The target was an energy transducer of the TonB family from Pseudomonas. Its binding site combined an exposed strand, the end of a neighboring helix and the loops following each, offering backbone groups for hydrogen bonding, several arginines and a small hydrophobic patch.

Target sequence: MNRIFLGLMLGMSFLTGCTSFLTDSEKESQKNNFIDEFSRYFRSKLVYPPTLAALNIEGQATVLFTFDKQGVLTRCEVLGTGSPSDGFANLKRLFGQSVIDVCKIGGFPVAPLLMTGDEGFQAKKTFYFRMREPESGTSESSAPSDLVK

Starting sequence of the 70-residue minibinder: QDFDPDRPYVKMRGVYAYEDDDGNLVARSEDGREVRVEKLADNVWNVYVDGRLRYKVYRTASGKLKELDV

Predicted starting complex, target first:
């Protein structure tokens, strides 16, 4: 009888004796999962400026995100834009505007509280605007054999 | 909806795609994974594979499809 209750107490003590619900590795995984999810959501809404795409102009925008103590995104600030190509400096500012437009959409994932502390946090991220040719294409050939339904 | 293998198409990271006559992107994965397409604008789509954004597709002025990597 006492040994059964002792087993349950050991189980409870094990959880309490860890002093932390999450290991350092698990905390890092939660942070990385949020960063990945936030970035994927952001990219899903990001619009390659059509004028820049038509000119094959590539570049990037660096954004400072501010999250409050509840993990909610409250501010986006474009820290800068850049491009490997010369020229079109005024038009290239559209990379920054594209980022600002996403921030206005809302609906972002909420950061886990282990990241926010008492005052929230800031994060910096660079979004790249690149174009690639397809790996392959066909205008006249038959269906790929492994995809025909 | 149904992939027509006789339509001109491109391959982008294991996904075959073309634009149909209605302005929709039709896509199928090489390996049979679930593909979902979300139209963002007349000439831009998101392509999701197994619920995760894989890339965006852009139609140029000449009608060719390109990958946008953002």
């Amino acid at each position: 009888m006492n040994r059964i209750f002792l087993g349950l107490m050991l189980g409870m003590s094990f959880l309490t004796g860890c002093t932390s619900f999450l290991t350092d590795s698990e905390k890092e995984s939660q942070k990385n999962n949020f960063i990945d999810e936030f970035s994927r959501y952001f990219r899903s809404k990001l619009v390659y400026p059509p004028t820049l795409a038509a000119l094959n102009i590539e570049g990037q925008a660096t954004v400072l995100f501010t999250f409050d103590k509840q993990g909610v995104l409250t501010r986006c600030e474009v820290l800068g834009t850049g491009s490997p190509s010369d020229g079109f400096a005024n038009l290239k500012r559209l990379f920054g505007q594209s980022v600002i437009d996403v921030c206005k959409i809302g609906g972002f994932p909420v950061a886990p509280l282990l990241m926010t502390g008492d005052e929230g946090f800031q994060a910096k991220k660079t979004f790249y605007f690149r174009m690639r040719e397809p790996e392959s294409g066909t205008s006249e050939s038959s269906a790929p054999s492994d995809l025909v339904k | 909806q149904d992939f027509d293998p006789d339509r001109p198409y491109v391959k982008m990271r294991g996904v075959y795609a073309y634009e149909d006559d209605d302005g929709n992107l039709v896509a199928r994965s090489e390996d049979g994974r679930e593909v979902r397409v979300e139209k963002l604008a007349d000439n831009v789509w998101n392509v999701y594979v197994d619920g995760r954004l894989r890339y965006k597709v852009y139609r140029t002025a000449s009608g060719k499809l390109k990958e946008l990597d953002v």

All structures were computed, and each change in binding was a model's judgment of the interface, not a measurement. Every variant was made from, and compared with, the best binder so far, called the template.

The first variant changed Asp2 to Pro, at a loop position with no steady contact with the target. The mutation was predicted to be neutral. Proline made no contact either, suggesting that charge and flexibility mattered little here.

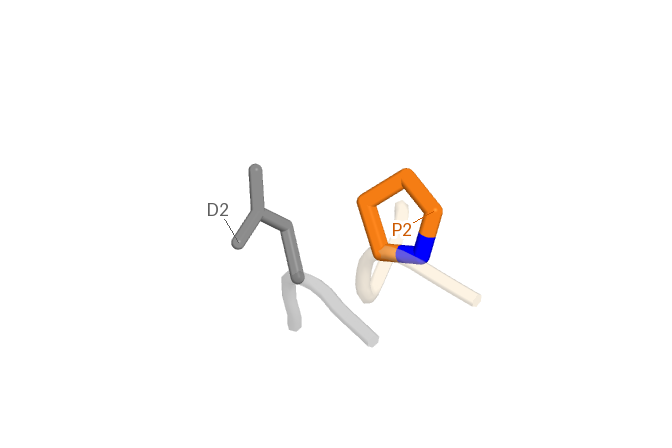
Asp2 to Pro, with the old side chain gray and the new one orange; target residues, blue elsewhere, were too distant to draw. Each close-up shows one of several predicted models, with close polar atoms joined by dashes; the discussion ignores those that don't recur across predictions.

Tyr16 to Asn, in strand 2, replaced a ring that lay against Pro144 and Leu147 in the target's tail. Predicted binding stayed about the same. Asparagine lost both contacts, so this packing was probably dispensable.

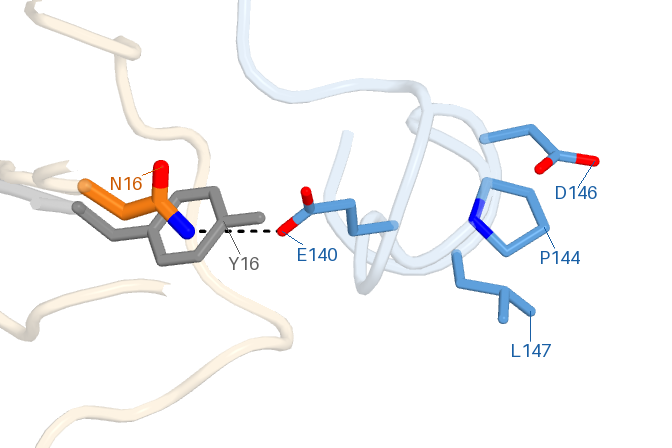
Tyr16 to Asn, with target Glu140, Pro144, Asp146 and Leu147.

Glu19 to Val and Glu67 to Gln came together. Glu19, in strand 2, had no steady target partner, while Glu67, in strand 7, held target Arg132 through backbone pairing, packing and a salt bridge. The result was a large predicted gain, and this variant became the template. Val19 made no contact, and Gln67 kept everything but the salt bridge. Binder Arg13 also no longer sat near target Arg132, which may have eased repulsion, but the contacts did not clearly explain the gain, and neither mutation could be credited alone.

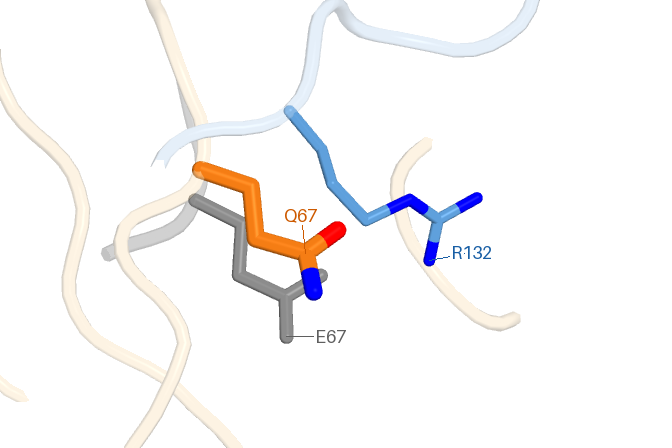
Glu67 to Gln, with target Arg132.

Asn46 to His, in strand 5, altered a side chain that hydrogen-bonded to the backbone of target Ser44. It was predicted to be strongly deleterious. Histidine only grazed target Ser44, Leu46 and Val47, the binder shifted, and its Leu68 lost contact with target Tyr48 and Met131. The ring probably could not reproduce the smaller amide's bonding geometry.

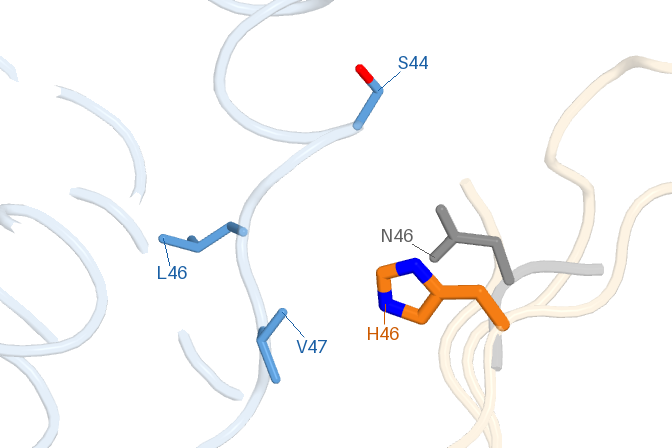
Asn46 to His, with target Ser44, Leu46 and Val47.

Glu30 to Asp shortened a loop residue that only brushed target Asp146 and Leu147. The prediction was neutral. Aspartate kept the same charge and marginal contacts, consistent with a peripheral position.

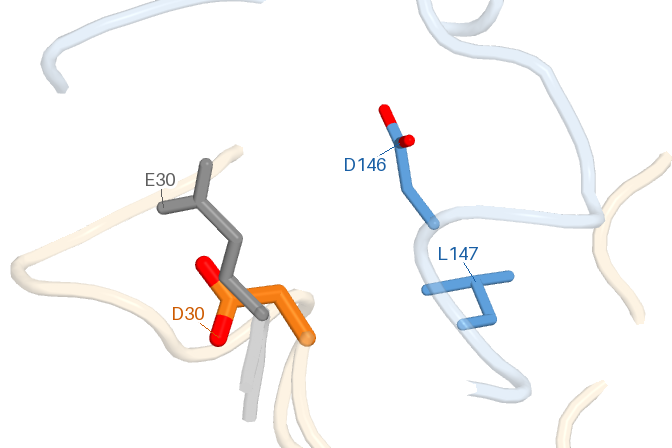
Glu30 to Asp, with target Asp146 and Leu147.

Lys66 to Glu reversed a charge in strand 7. The lysine had hydrogen-bonded to target Asn56, rested against Met131 and formed a salt bridge with Glu133. A large predicted loss followed. The binder could no longer be placed reliably, leaving its new contacts unknown, but an acid facing target Glu133 would plausibly turn attraction into repulsion.

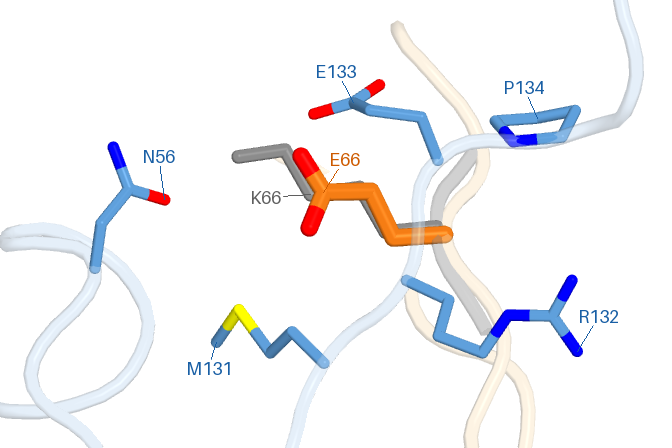
Lys66 to Glu, laid onto the template's pose, with target Asn56, Met131 and Glu133.

Arg28 to Tyr was paired with Asp31 to Ile. Arg28, in strand 3, touched target Leu147, whereas Asp31, in a loop, had no steady contact. The pair was predicted to be deleterious. Neither new residue engaged the target. The lost contact or the less polar surface may have contributed, but the two mutations could not be separated.

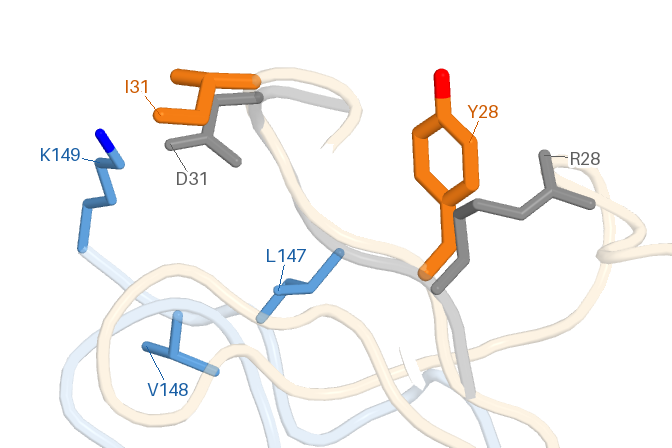
Arg28 to Tyr and Asp31 to Ile, with target Leu147, Val148 and Lys149.

Leu68 to Ile reshaped a strand 7 side chain nestled against target Tyr48 and Met131. It was predicted to be beneficial and was carried forward. Isoleucine retained only the Tyr48 contact, while binder Leu53 and Asp69 gained packing against target Ser44 and Arg130, respectively. Beta-branched residues favor strands, so isoleucine may have steadied the segment that paired with the target.

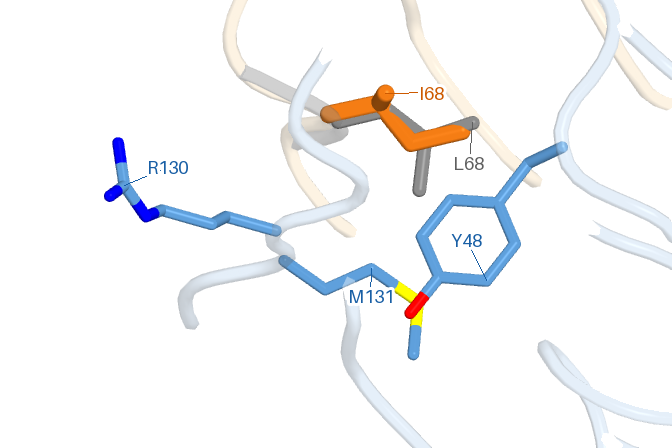
Leu68 to Ile, with target Tyr48, Arg130 and Met131.

Lys56 to Ser, in strand 6, replaced an amine that hydrogen-bonded to the backbone of target Arg43, Ser44 and Leu46. The predicted loss was large. Serine made no lasting contact, and the binder moved. Lysine appeared to cap the end of the target helix, where free carbonyls attract a positive charge, and serine was presumably too short to reach them.

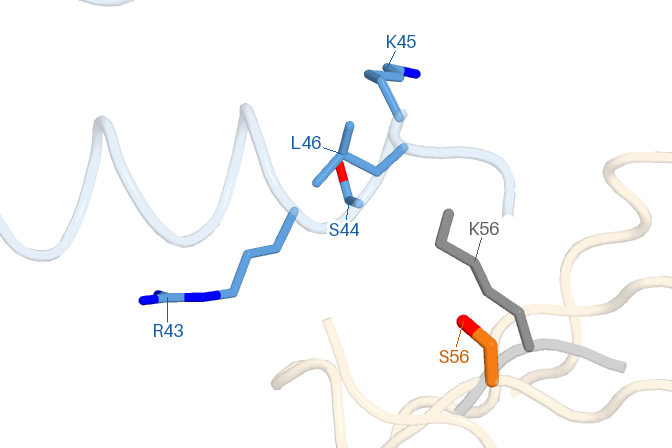
Lys56 to Ser, with target Arg43, Ser44, Lys45 and Leu46.

Leu53 to Tyr, also in strand 6, enlarged a residue lying against target Ser44. This brought a predicted gain, and the variant became the template. Tyr53 covered both Arg43 and Ser44 of the target, and its backbone hydrogen-bonded to Arg40. Binder Tyr58 and Val70 also picked up contacts with target Met131 and Arg43, respectively. The broad ring probably seated the binder better along the helix.

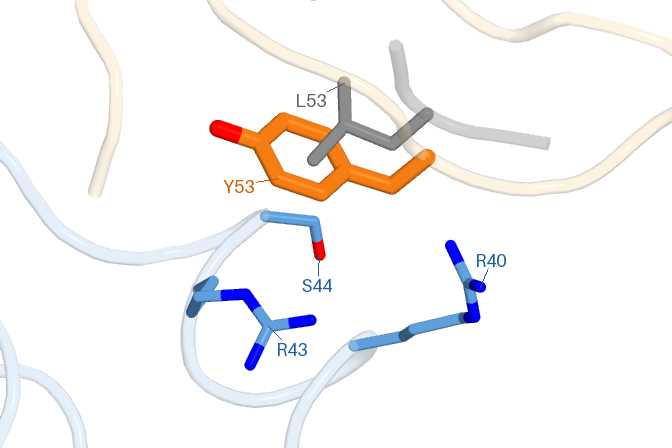
Leu53 to Tyr, with target Arg40, Arg43 and Ser44.

Lys56 to Arg put a different positive group in place of the amine bonded to the backbone of target Arg43, Ser44 and Leu46. It was predicted to be strongly deleterious. Arginine still reached Ser44 and Leu46 but missed Arg43. Charge alone seemed insufficient, perhaps because a flat guanidinium fitted the clustered carbonyls less well than a compact amine.

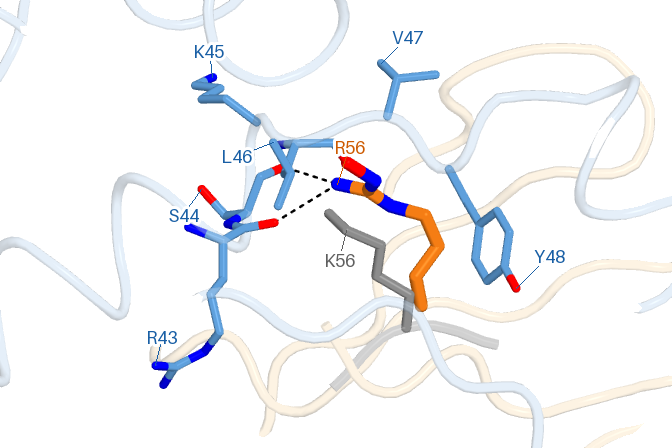
Lys56 to Arg, with target Arg43 through Tyr48.

Lys11 to Ser, in strand 1, changed a residue that met target Glu135 through backbone pairing, packing and a salt bridge. Predicted binding was essentially unchanged. Serine lost the side-chain contacts but paired with the backbone of target Glu135 and Ser136, suggesting that the main chain did the work here.

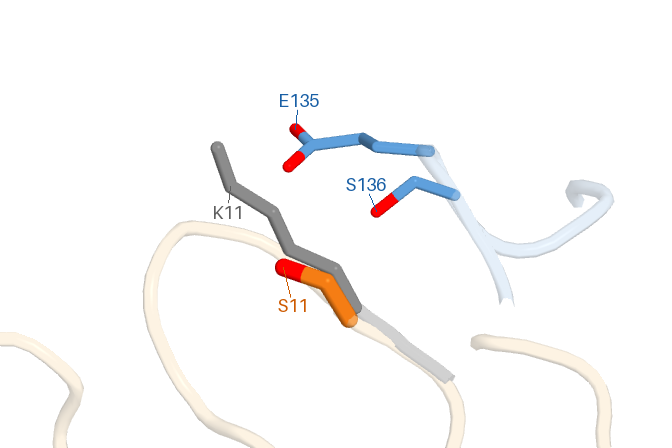
Lys11 to Ser, with target Glu135 and Ser136.

Pro5 to Thr accompanied Asp69 to Tyr. Pro5, in a loop, skimmed target Ser139, while Asp69, in strand 7, paired with the backbone of target Arg130 and formed a salt bridge with Arg132. The outcome was a predicted loss. Thr5 only grazed target Lys149, and Tyr69 kept the backbone pairing but traded the salt bridge for packing. That trade was a plausible cause, though neither mutation was tested alone.

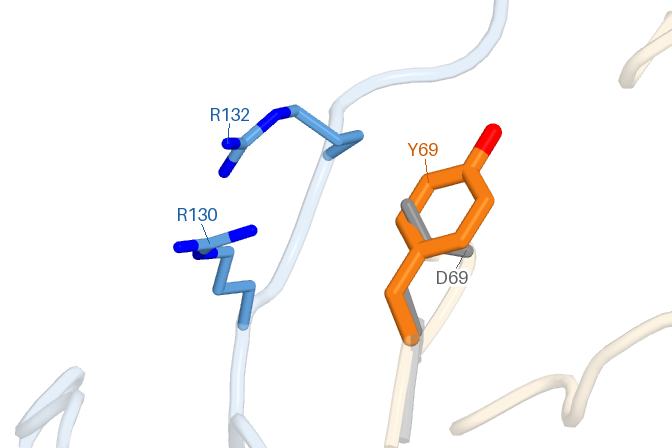
Asp69 to Tyr, with target Arg130 and Arg132.

Lys39 to Phe was combined with Tyr53 to Leu. Lys39, in strand 4, had no steady target contact, while Tyr53 engaged target Arg40, Arg43 and Ser44. Together they were predicted to be strongly deleterious. Phe39 found no partner, Leu53 touched only Arg43, and binder Lys56 lost its bond to target Ser44. This agreed with the earlier preference for tyrosine, although Phe39 may have added to the loss.

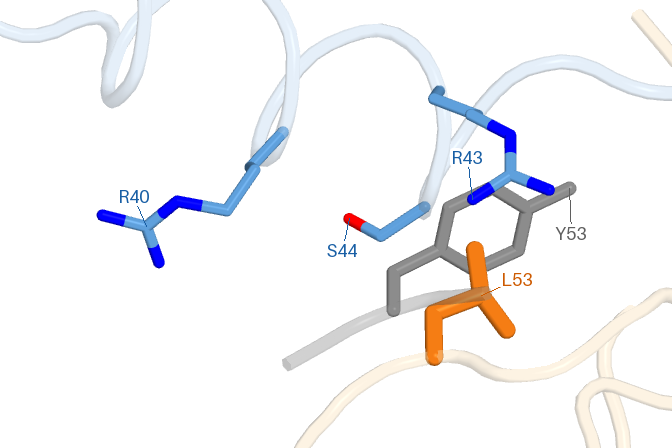
Tyr53 to Leu, with target Arg40, Arg43 and Ser44.

Lys56 to Tyr and Ile68 to Lys replaced, respectively, the amine at the end of the target helix and the side chain against target Tyr48. A large predicted loss resulted. No dependable binding arrangement emerged. Removing the helix cap and placing a charge on a hydrophobic patch could each have been responsible.

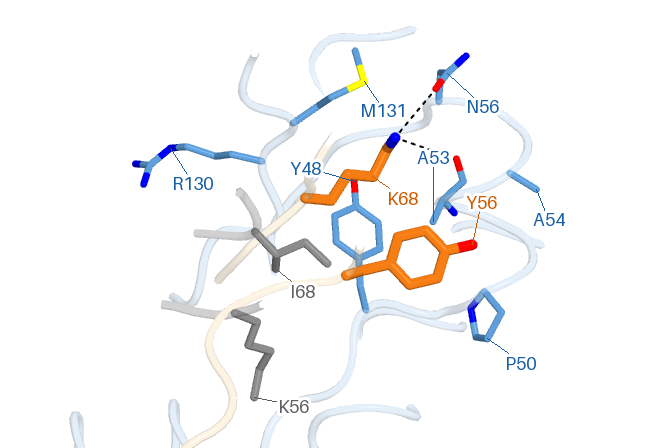
Lys56 to Tyr and Ile68 to Lys, with target residues including Tyr48, Ala53 and Met131.

Tyr58 to Thr, in strand 6, exchanged a ring resting on target Ala53 and Met131 for a small branched side chain. It was predicted to be deleterious. Threonine had no steady contact, probably because it could not span the gap to these nonpolar residues.

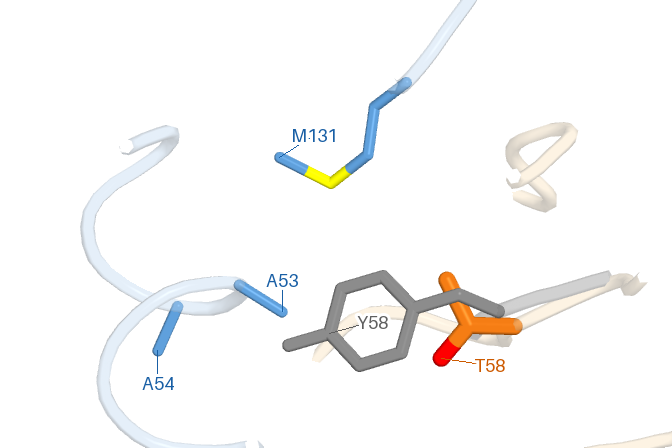
Tyr58 to Thr, with target Ala53, Ala54 and Met131.

Lys11 to Glu reversed the charge of the residue that paired and formed a salt bridge with target Glu135. The mutation was predicted to be neutral. Glu11 sat near that like charge, yet kept the backbone pairing and added hydrogen bonds to target Ser136. As with serine, the side chain's identity seemed secondary.

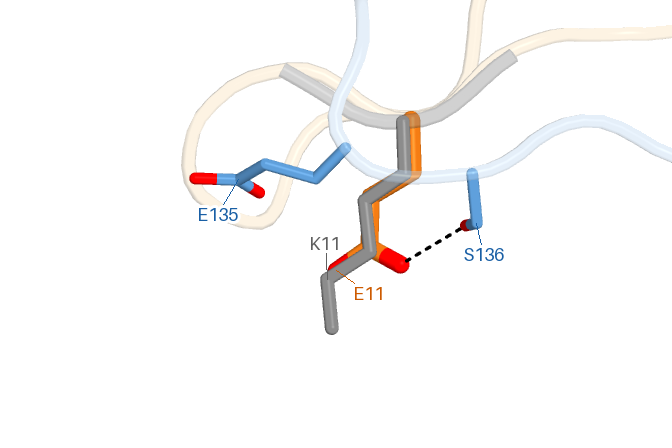
Lys11 to Glu, with target Glu135 and Ser136.

The best design overall carried Glu19 to Val, Leu53 to Tyr, Glu67 to Gln and Leu68 to Ile. It showed a large predicted gain over the start, with a confidently modelled interface.

Final sequence: QDFDPDRPYVKMRGVYAYVDDDGNLVARSEDGREVRVEKLADNVWNVYVDGRYRYKVYRTASGKLKQIDV

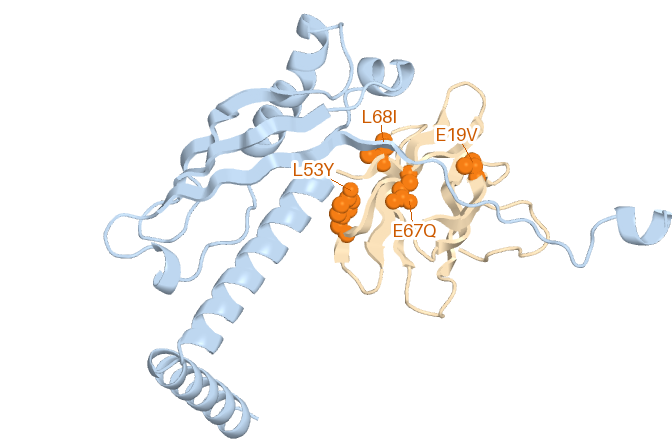
The final complex, with the target pale blue, the binder pale orange and the mutated side chains as orange spheres.

Overall, the predictions favored a binder that paired its backbone at positions 67 and 69 with target Arg132 and Arg130 while gripping the end of the nearby helix. That grip called for lysine at binder position 56, a small amide at 46 and a broad aromatic ring at 53. The hydrophobic patch was best met by tyrosine at 58 and isoleucine at 68, and target Glu133 by a positive charge at 66. Binder Val19, Gln67 and Asp69 were also favored, though only on evidence from paired mutations.

The predictions argued against replacing the binder's Lys56, even with arginine, and against histidine at 46, an acid at 66 or a short side chain at 58. Binder positions 2, 11, 16 and 30 tolerated the substitutions tried, without predicted benefit.